A tryptophan presents its broad indole ring on a helix of D,D-heptose 1,7-bisphosphate phosphatase from Verrucomicrobiota, the target in this case. It belongs to a mostly helical site where leucines and a proline lie among charged side chains. A 65-residue minibinder meets this surface with its second helix, its second strand and nearby loops.

The target sequence: MKAAVFIDRDGILNTVQVVRGQPVSPRSVAEYQPNLWALPILQRLRNSGLLLIATTNQPGVSQGIMFRRDVEWMHEKLGLALKLDDVFLCPHEEADGCNCRKPQPGLLKEAAHKWQIDLGQSFVVSQKWQDAESARHVGCTSLLLQSPWTGHSHHDFVMPDLAAAASKILQLTASHQLVEA

The starting binder: GKKLRPENQEYFRELVAAGYEPKIDEDGRFFLRKPGEWVEISLEDMELYTEYAYKLLLMDRLRNR

Predicted complex (target, then binder):
């Protein structure tokens, strides 16, 4: 079985607009900008054998604000730009009652099924409490990146940025292997 | 010995012309632009960046046609 790093899309892997102190998802392909500076950071994780998987709630799809095909194009662009192994999307709003919308762990479970991932050996990186809660449900280690919109959450680590989170993950992966040997 | 491969030298120039922000300073050091700061990276990482950012540039050109 493989281990993975699951990374929340908005505000970490792509730019967002900040409106009234809250991150707003890009609404169009023209506005969608992957954070290309993240590529070398992600490469270090990839070189250690970890799968790199983006996850995102995009309720704008079910709300009719965004076309599904535009979100799929964004995710093709993101995967190409950052060399991701996969991107998992929940298109629902809360009222839809789905199993995939964070903090429900459905996106993590779907990815684990597709990629044969050991979630207990895997990591979730986010700026939001919903991702940390999803991680807790399935036994992933959660790393919270500090941001102006980060609320209180049940997380395992708080990191100043993505580079620090990547370094911590590599440290934890190496330390875990030494303990099991 | 700290030079990009020839094809990536061309890609680098095209990326800069297109508004991307890879940088090589006068001492031959490589940087990428993160919000609010320049972050120094290795040659190997700049090779990776230029290759993948160029693919992104081409994808954007096809979308906009």
């Amino acid at each position: 079985m493989k281990a993975a790093v699951f990374i929340d899309r908005d505000g970490i892997l792509n730019t967002v607009q900040v409106v009234r102190g809250q991150p707003v998802s890009p609404r169009s392909v023209a506005e969608y900008q992957p954070n290309l500076w993240a590529l070398p950071i992600l490469q270090r994780l990839r070189n250690s054998g970890l799968l790199l998987i983006a996850t995102t709630n995009q309720p704008g799809v079910s709300q009719g604000i965004m076309f599904r095909r535009d979100v799929e194009w964004m995710h093709e662009k993101l995967g190409l730009a950052l060399k991701l192994d996969d991107v998992f999307l929940c298109p629902h709003e809360e009222a839809d009652g789905c199993n995939c919308r964070k903090p429900q762990p459905g996106l993590l479970k779907e990815a684990a099924h597709k990629w044969q991932i050991d979630l207990g050996q895997s990591f979730v990186v986010s700026q939001k409490w919903q991702d940390a809660e999803s991680a807790r449900h399935v036994g992933c280690t959660s790393l919270l990146l500090q941001s102006p919109w980060t609320g209180h959450s049940h997380h395992d680590f708080v990191m100043p940025d993505l580079a620090a989170a990547a370094s911590k993950i590599l440290q934890l992966t190496a330390s875990h292997q030494l303990v099991e040997a | 010995g700290k030079k990009l491969r020839p094809e990536n030298q061309e890609y680098f120039r095209e990326l800069v012309a297109a508004g991307y922000e890879p940088k090589i300073d006068e001492d031959g050091r490589f940087f990428l632009r993160k919000p609010g700061e320049w972050v120094e990276i290795s040659l190997e990482d700049m090779e990776l960046y230029t290759e993948y950012a160029y693919k992104l540039l081409l994808m954007d050109r096809l979308r906009n046609r």

The structures described here are models, and every effect on binding is a prediction drawn from them, with nothing measured. Each step makes one change to the incumbent, the best binder so far, and is judged against it.

Swap in Pro35Gly and the binder is predicted to end up much weaker. Binder Pro35 sits in a loop and rests against target Trp37, whereas the glycine variant cannot be placed on the target with confidence. Proline offers a rigid ring well suited to an aromatic face, and glycine probably gives up both that surface and the loop's shape.

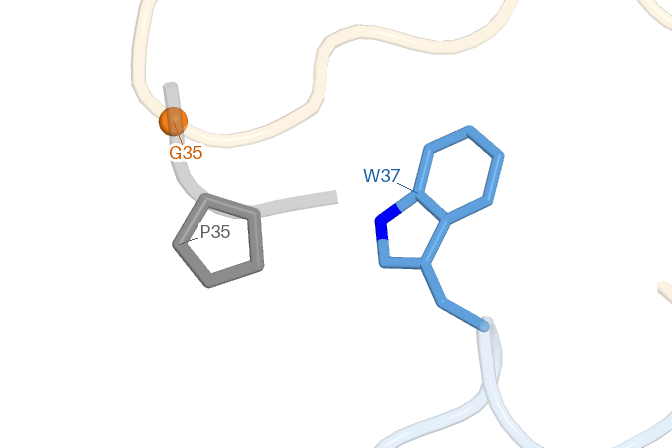
Pro35Gly beside target Trp37, with the old side chain in gray, the new residue in orange and the target in blue. Only one of the repeated predictions is pictured each time, with dashes for its possible hydrogen bonds; some don't hold up in repeat predictions, and the text doesn't count them.

Introduced into the second helix, Met59His is a setback for modelled binding. The methionine lies among target Trp73, Glu76, Lys77 and Leu80. With histidine, the binder adopts a different pose in which this position has no lasting partner. A polar imidazole seems a poor match for a patch formed largely by the carbon portions of those side chains.

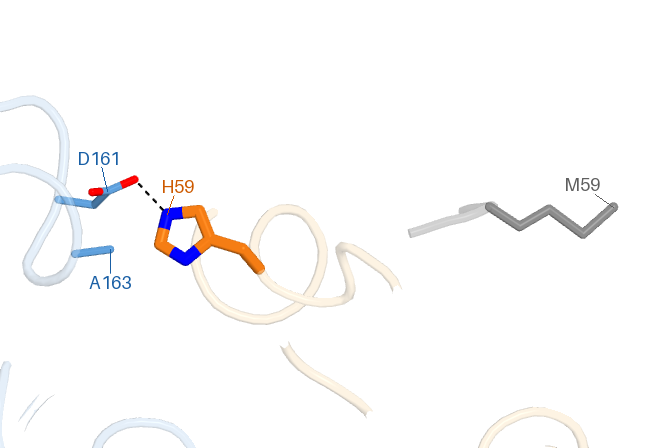
Met59His with target Asp161 and Ala163, the old binder superimposed on the new pose.

Engineered into the incumbent, Tyr52Asp greatly loosens predicted binding. The tyrosine, also on the second helix, leans on target Leu39 and Lys83, and no reliable arrangement of the complex emerges once it is replaced. Despite the nearby lysine, a short, charged side chain is probably costly to bury beside a leucine.

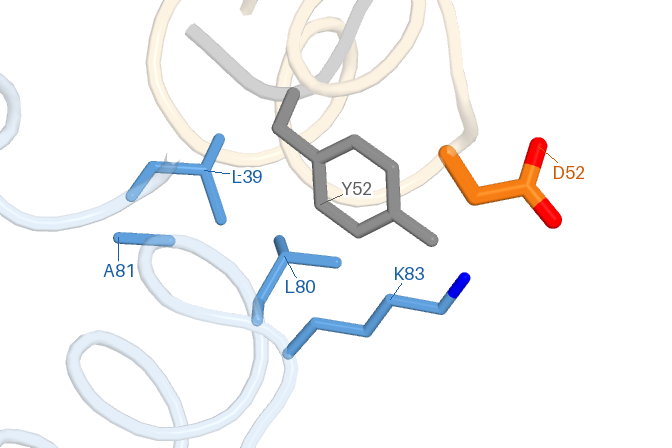
Tyr52Asp laid onto the earlier pose, with target Leu39, Leu80, Ala81 and Lys83.

With Tyr20Arg, the binder is expected to grip the target far worse. Tyr20 reaches from a binder loop to cover target Leu36, while the arginine variant finds no convincing way to dock. A flexible, charged chain is presumably a poor substitute for an aromatic ring over this nonpolar spot.

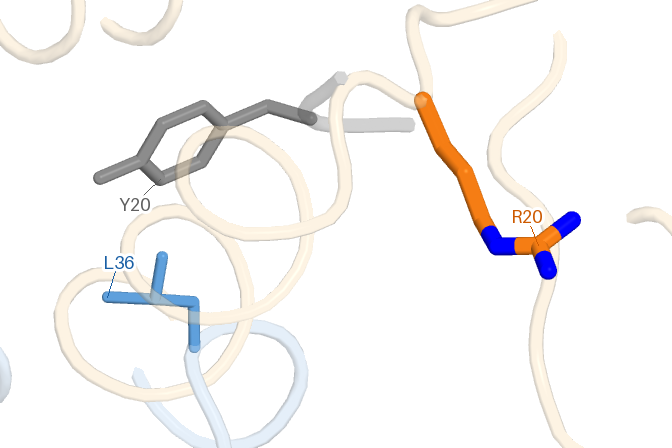
Tyr20Arg laid onto the earlier pose, with target Leu36.

Swap in Lys34Gln and the model gives a stronger binder, which becomes the incumbent. On the second strand, the lysine lies against target Trp37 and forms a salt bridge with target Asp161. Glutamine keeps the tryptophan contact without the bridge, and binder Ala53 comes into contact with target Leu36. The ion pair apparently matters little here, perhaps because water competes well for both charges.

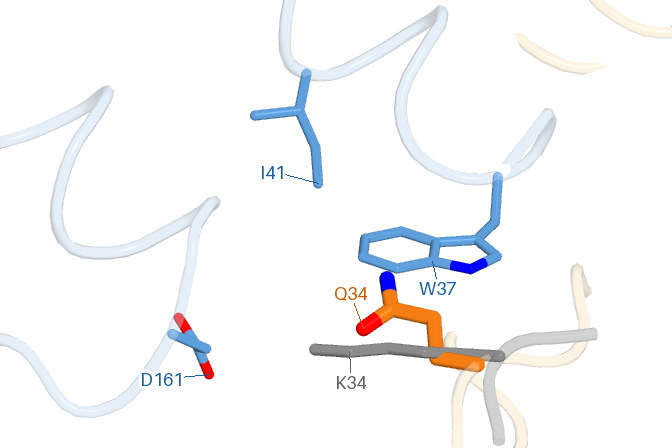
Lys34Gln with target Trp37, Ile41 and Asp161.

Introduced into this new incumbent, Met59Phe is neutral for predicted binding, and methionine stays. The phenyl ring retains target Glu76, Lys77 and Leu80, though it no longer engages Trp73. Set beside the histidine result, this suggests that nonpolar character matters more at this position than exact shape.

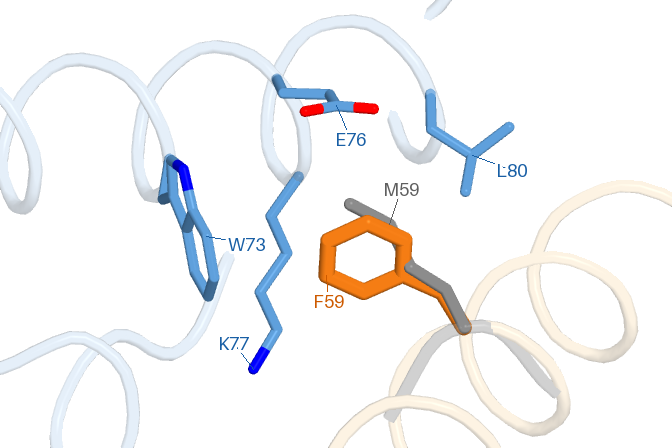
Met59Phe with target Trp73, Glu76, Lys77 and Leu80.

Built into the incumbent, Tyr52Gln tightens computed binding and is carried forward. Glutamine touches target Leu39 and Lys83 as tyrosine does, and adds a hydrogen bond to the backbone of target Leu80. Being neutral and longer than aspartate, it can plausibly lie along the leucine surface while delivering its amide to a main-chain partner.

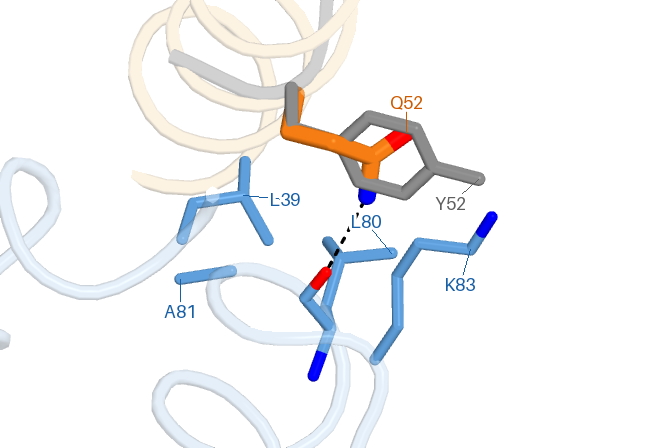
Tyr52Gln with target Leu39, Leu80, Ala81 and Lys83.

With Glu10Arg, the modelled grip is worse. Neither residue at this position on the first helix holds a steady contact with the target, yet the interface shifts. Binder Gly19 and Tyr20 engage target Gln33, and Tyr20 hydrogen-bonds to the backbone of target Pro34. Meanwhile binder Leu32, Leu48 and Gln52 lose target Pro40, Gln43 and Lys83, respectively. The contacts do not reveal how the charge reversal causes this.

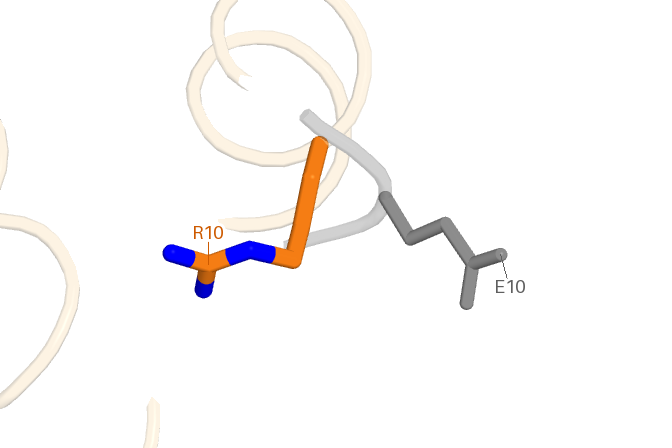
Glu10Arg, with the old binder superimposed on the new pose and no target residue near enough to draw.

Swap in Ala53Thr and the predicted result is a far weaker binder. The alanine, on the second helix, only grazes target Leu36. Threonine presses on it more fully, but binder Tyr20 loses that same leucine and binder Pro35 leaves target Trp37. The branched side chain may act as a wedge, gaining its own contact at the expense of others.

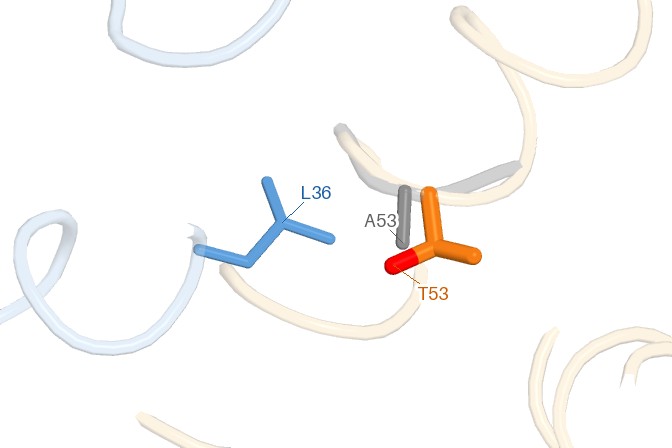
Ala53Thr with target Leu36.

Introduced into the second strand, Arg33Trp is a severe setback for computed binding. Old and new side chains alike merely brush target Trp37, so the added indole brings no real stacking. The interface shows the same gains and losses as with Glu10Arg. That recurrence suggests that contacts near target Gln33 are poor compensation for those lost at Pro40, Gln43 and Lys83.

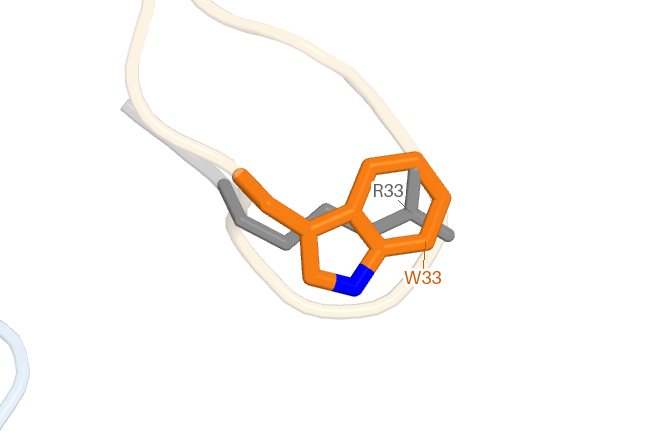
Arg33Trp, with the old binder laid onto the new pose and no target residue within drawing range.

Engineered into the incumbent, Pro35Val sharply loosens predicted binding. Valine fails to keep the proline's hold on target Trp37. Binder Leu32 also lets go of target Trp37 and Pro40, and binder Leu48 of target Gln43. Binder Tyr49 takes up that tryptophan and proline, and binder Tyr20 reaches target Gln33, evidently without making up the loss. Since glycine also fares badly, the proline ring itself appears to matter.

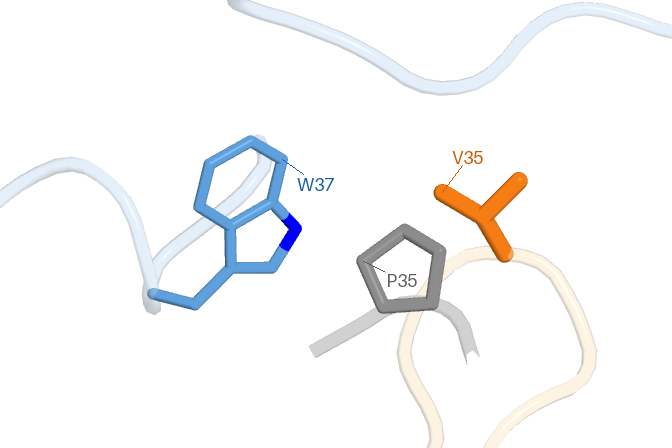
Pro35Val with target Trp37.

With Gln52His, the binder is predicted to grip less well. Histidine reproduces the glutamine's contacts with target Leu39 and Lys83, and even its hydrogen bond to the Leu80 backbone. The contacts therefore leave the difference unexplained, although a rigid ring may have less freedom to settle into good bonding geometry.

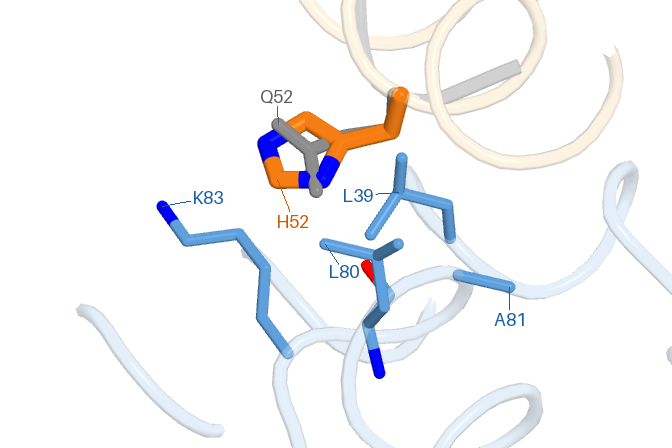
Gln52His with target Leu39, Leu80, Ala81 and Lys83.

Swap in Ile41Met and the binder comes out much weaker in the model. From its loop, the isoleucine just skims target Pro40. Methionine makes fuller contact there, while binder Arg63 loses the salt bridge it forms with target Asp70 in the incumbent. The longer chain may nudge the binder out of position, though this loss alone hardly accounts for so large an effect.

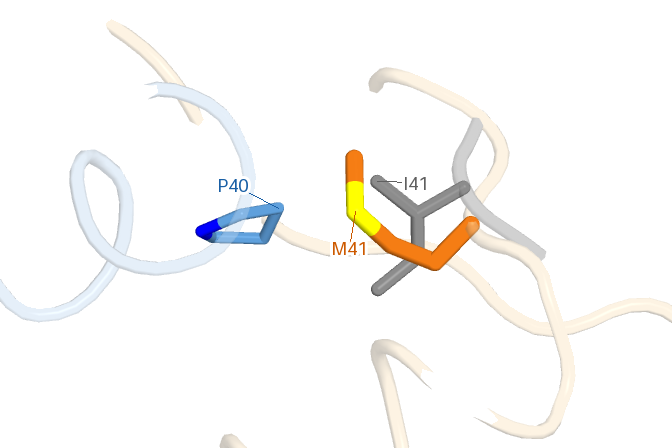
Ile41Met with target Pro40.

Introduced into the second helix, Asp45Thr is a major setback for predicted binding. Both residues rest on target Pro40. Binder Gln34 gains a hydrogen bond to the backbone of target Trp37, but binder Leu32 loses its contact with that tryptophan. Threonine branches close to the backbone and is a modest helix former, so it may disturb how helix and strand meet the target together.

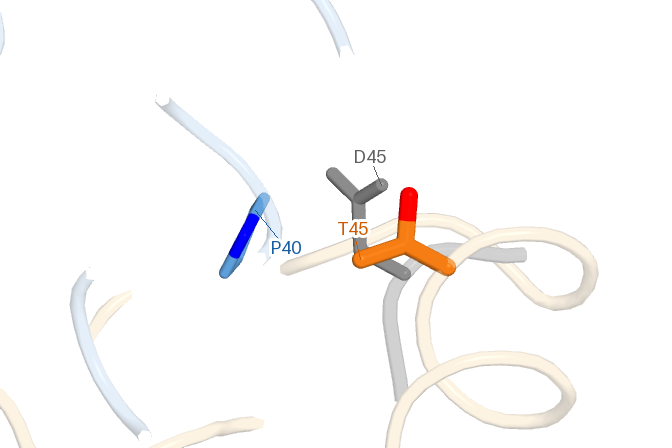
Asp45Thr with target Pro40.

Built into the incumbent, Leu56Val tightens modelled binding, and this variant takes over. At this stage the leucine, on the second helix, touches target Pro34, Leu36, Lys77 and Ala81. Valine keeps only Lys77 and Ala81. A compact side chain may let the helix seat more comfortably, a reminder that touching more of the target does not guarantee a better fit.

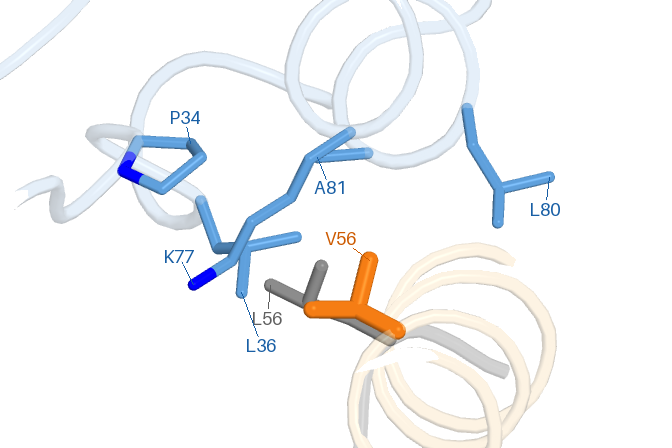
Leu56Val with target Pro34, Leu36, Lys77, Leu80 and Ala81.

With Lys55Arg, the expected grip is about the same, and lysine is retained. Either side chain extends from the second helix to lie on target Leu80. The contact probably relies on the hydrocarbon stalk they have in common, leaving the form of the charged tip unimportant.

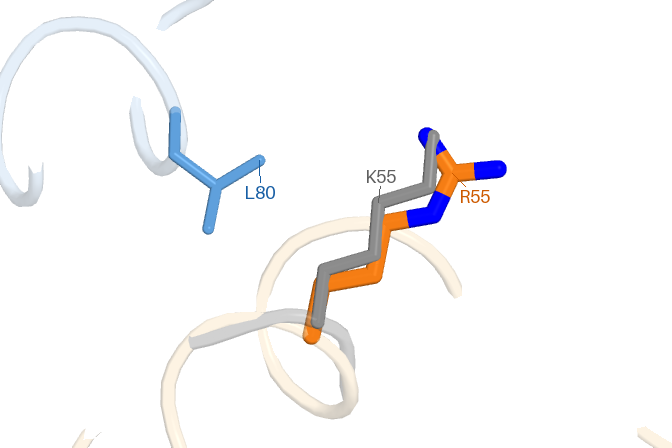
Lys55Arg with target Leu80.

Swap in Arg63Val and the variant is predicted to bind much like the incumbent, which stays in place. Valine, far along the second helix, preserves the contacts with target Val29 and Trp73 but cannot form the salt bridge to Asp70. Nonpolar contact seems sufficient here, or else the valine's fit offsets the missing ion pair.

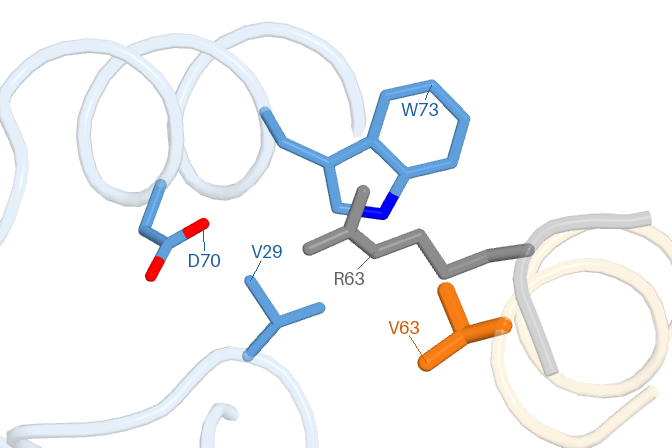
Arg63Val with target Val29, Asp70 and Trp73.

Introduced into the incumbent, Val56Tyr is a setback for computed binding. Tyrosine keeps target Lys77 and Ala81, reaches Pro34 and Leu36, and hydrogen-bonds to the backbone of target Tyr32. Binder Gln52 also gains a bond to the backbone of target Ala81. However, binder Ala53, Lys55 and Met59 lose target Leu36, Leu80 and Glu76, respectively. As with leucine, extra bulk here plausibly compromises the seating of the helix.

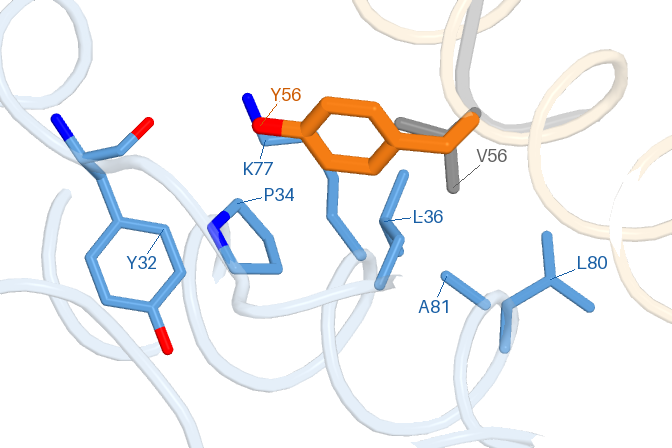
Val56Tyr with target Tyr32, Pro34, Leu36, Lys77, Leu80 and Ala81.

The best design overall carries Lys34Gln, Tyr52Gln and Leu56Val. It is predicted to bind far better than the starting binder, and its interface is modelled with confidence.

Its sequence: GKKLRPENQEYFRELVAAGYEPKIDEDGRFFLRQPGEWVEISLEDMELYTEQAYKVLLMDRLRNR

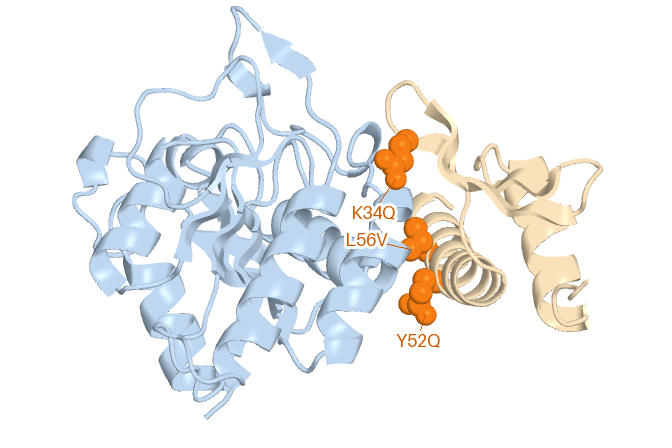
The whole final complex, with the target in pale blue, the binder in pale orange and the side chains that differ from the start as orange spheres.

The predictions favor a binder that covers target Leu36, Trp37 and Pro40 with closely fitted side chains. Around the tryptophan, that means proline at binder position 35, neutral glutamine at 34, and Leu32 spanning to target Pro40, where binder Asp45 is preferred to threonine. Over target Leu36, it means aromatic Tyr20 and small Ala53 from the binder, accompanied by Tyr49. Binder Leu48 extends the interface to target Leu39 and Gln43, although it, Leu32 and Tyr49 are never themselves varied.

Further along the binder's second helix, the models prefer a neutral, flexible hydrogen-bonding residue at 52 to reach the backbone of target Leu80, a compact nonpolar residue at 56, and methionine or phenylalanine at 59. Position 55 accepts lysine or arginine, and 63 accepts arginine or valine. Binder Asp60, also untested, pairs with target Lys77.

The predictions argue against replacing the binder's Pro35, against the charged substitutes tried at 20 and 52, against histidine at 52 or 59, and against added bulk at 53 or 56. They also counsel care at binder positions 10, 33 and 41, which touch the target lightly or not at all yet can unsettle contacts elsewhere. On this surface, they favor side chains that let the whole binder sit well over those that gain a local contact at their neighbors' expense.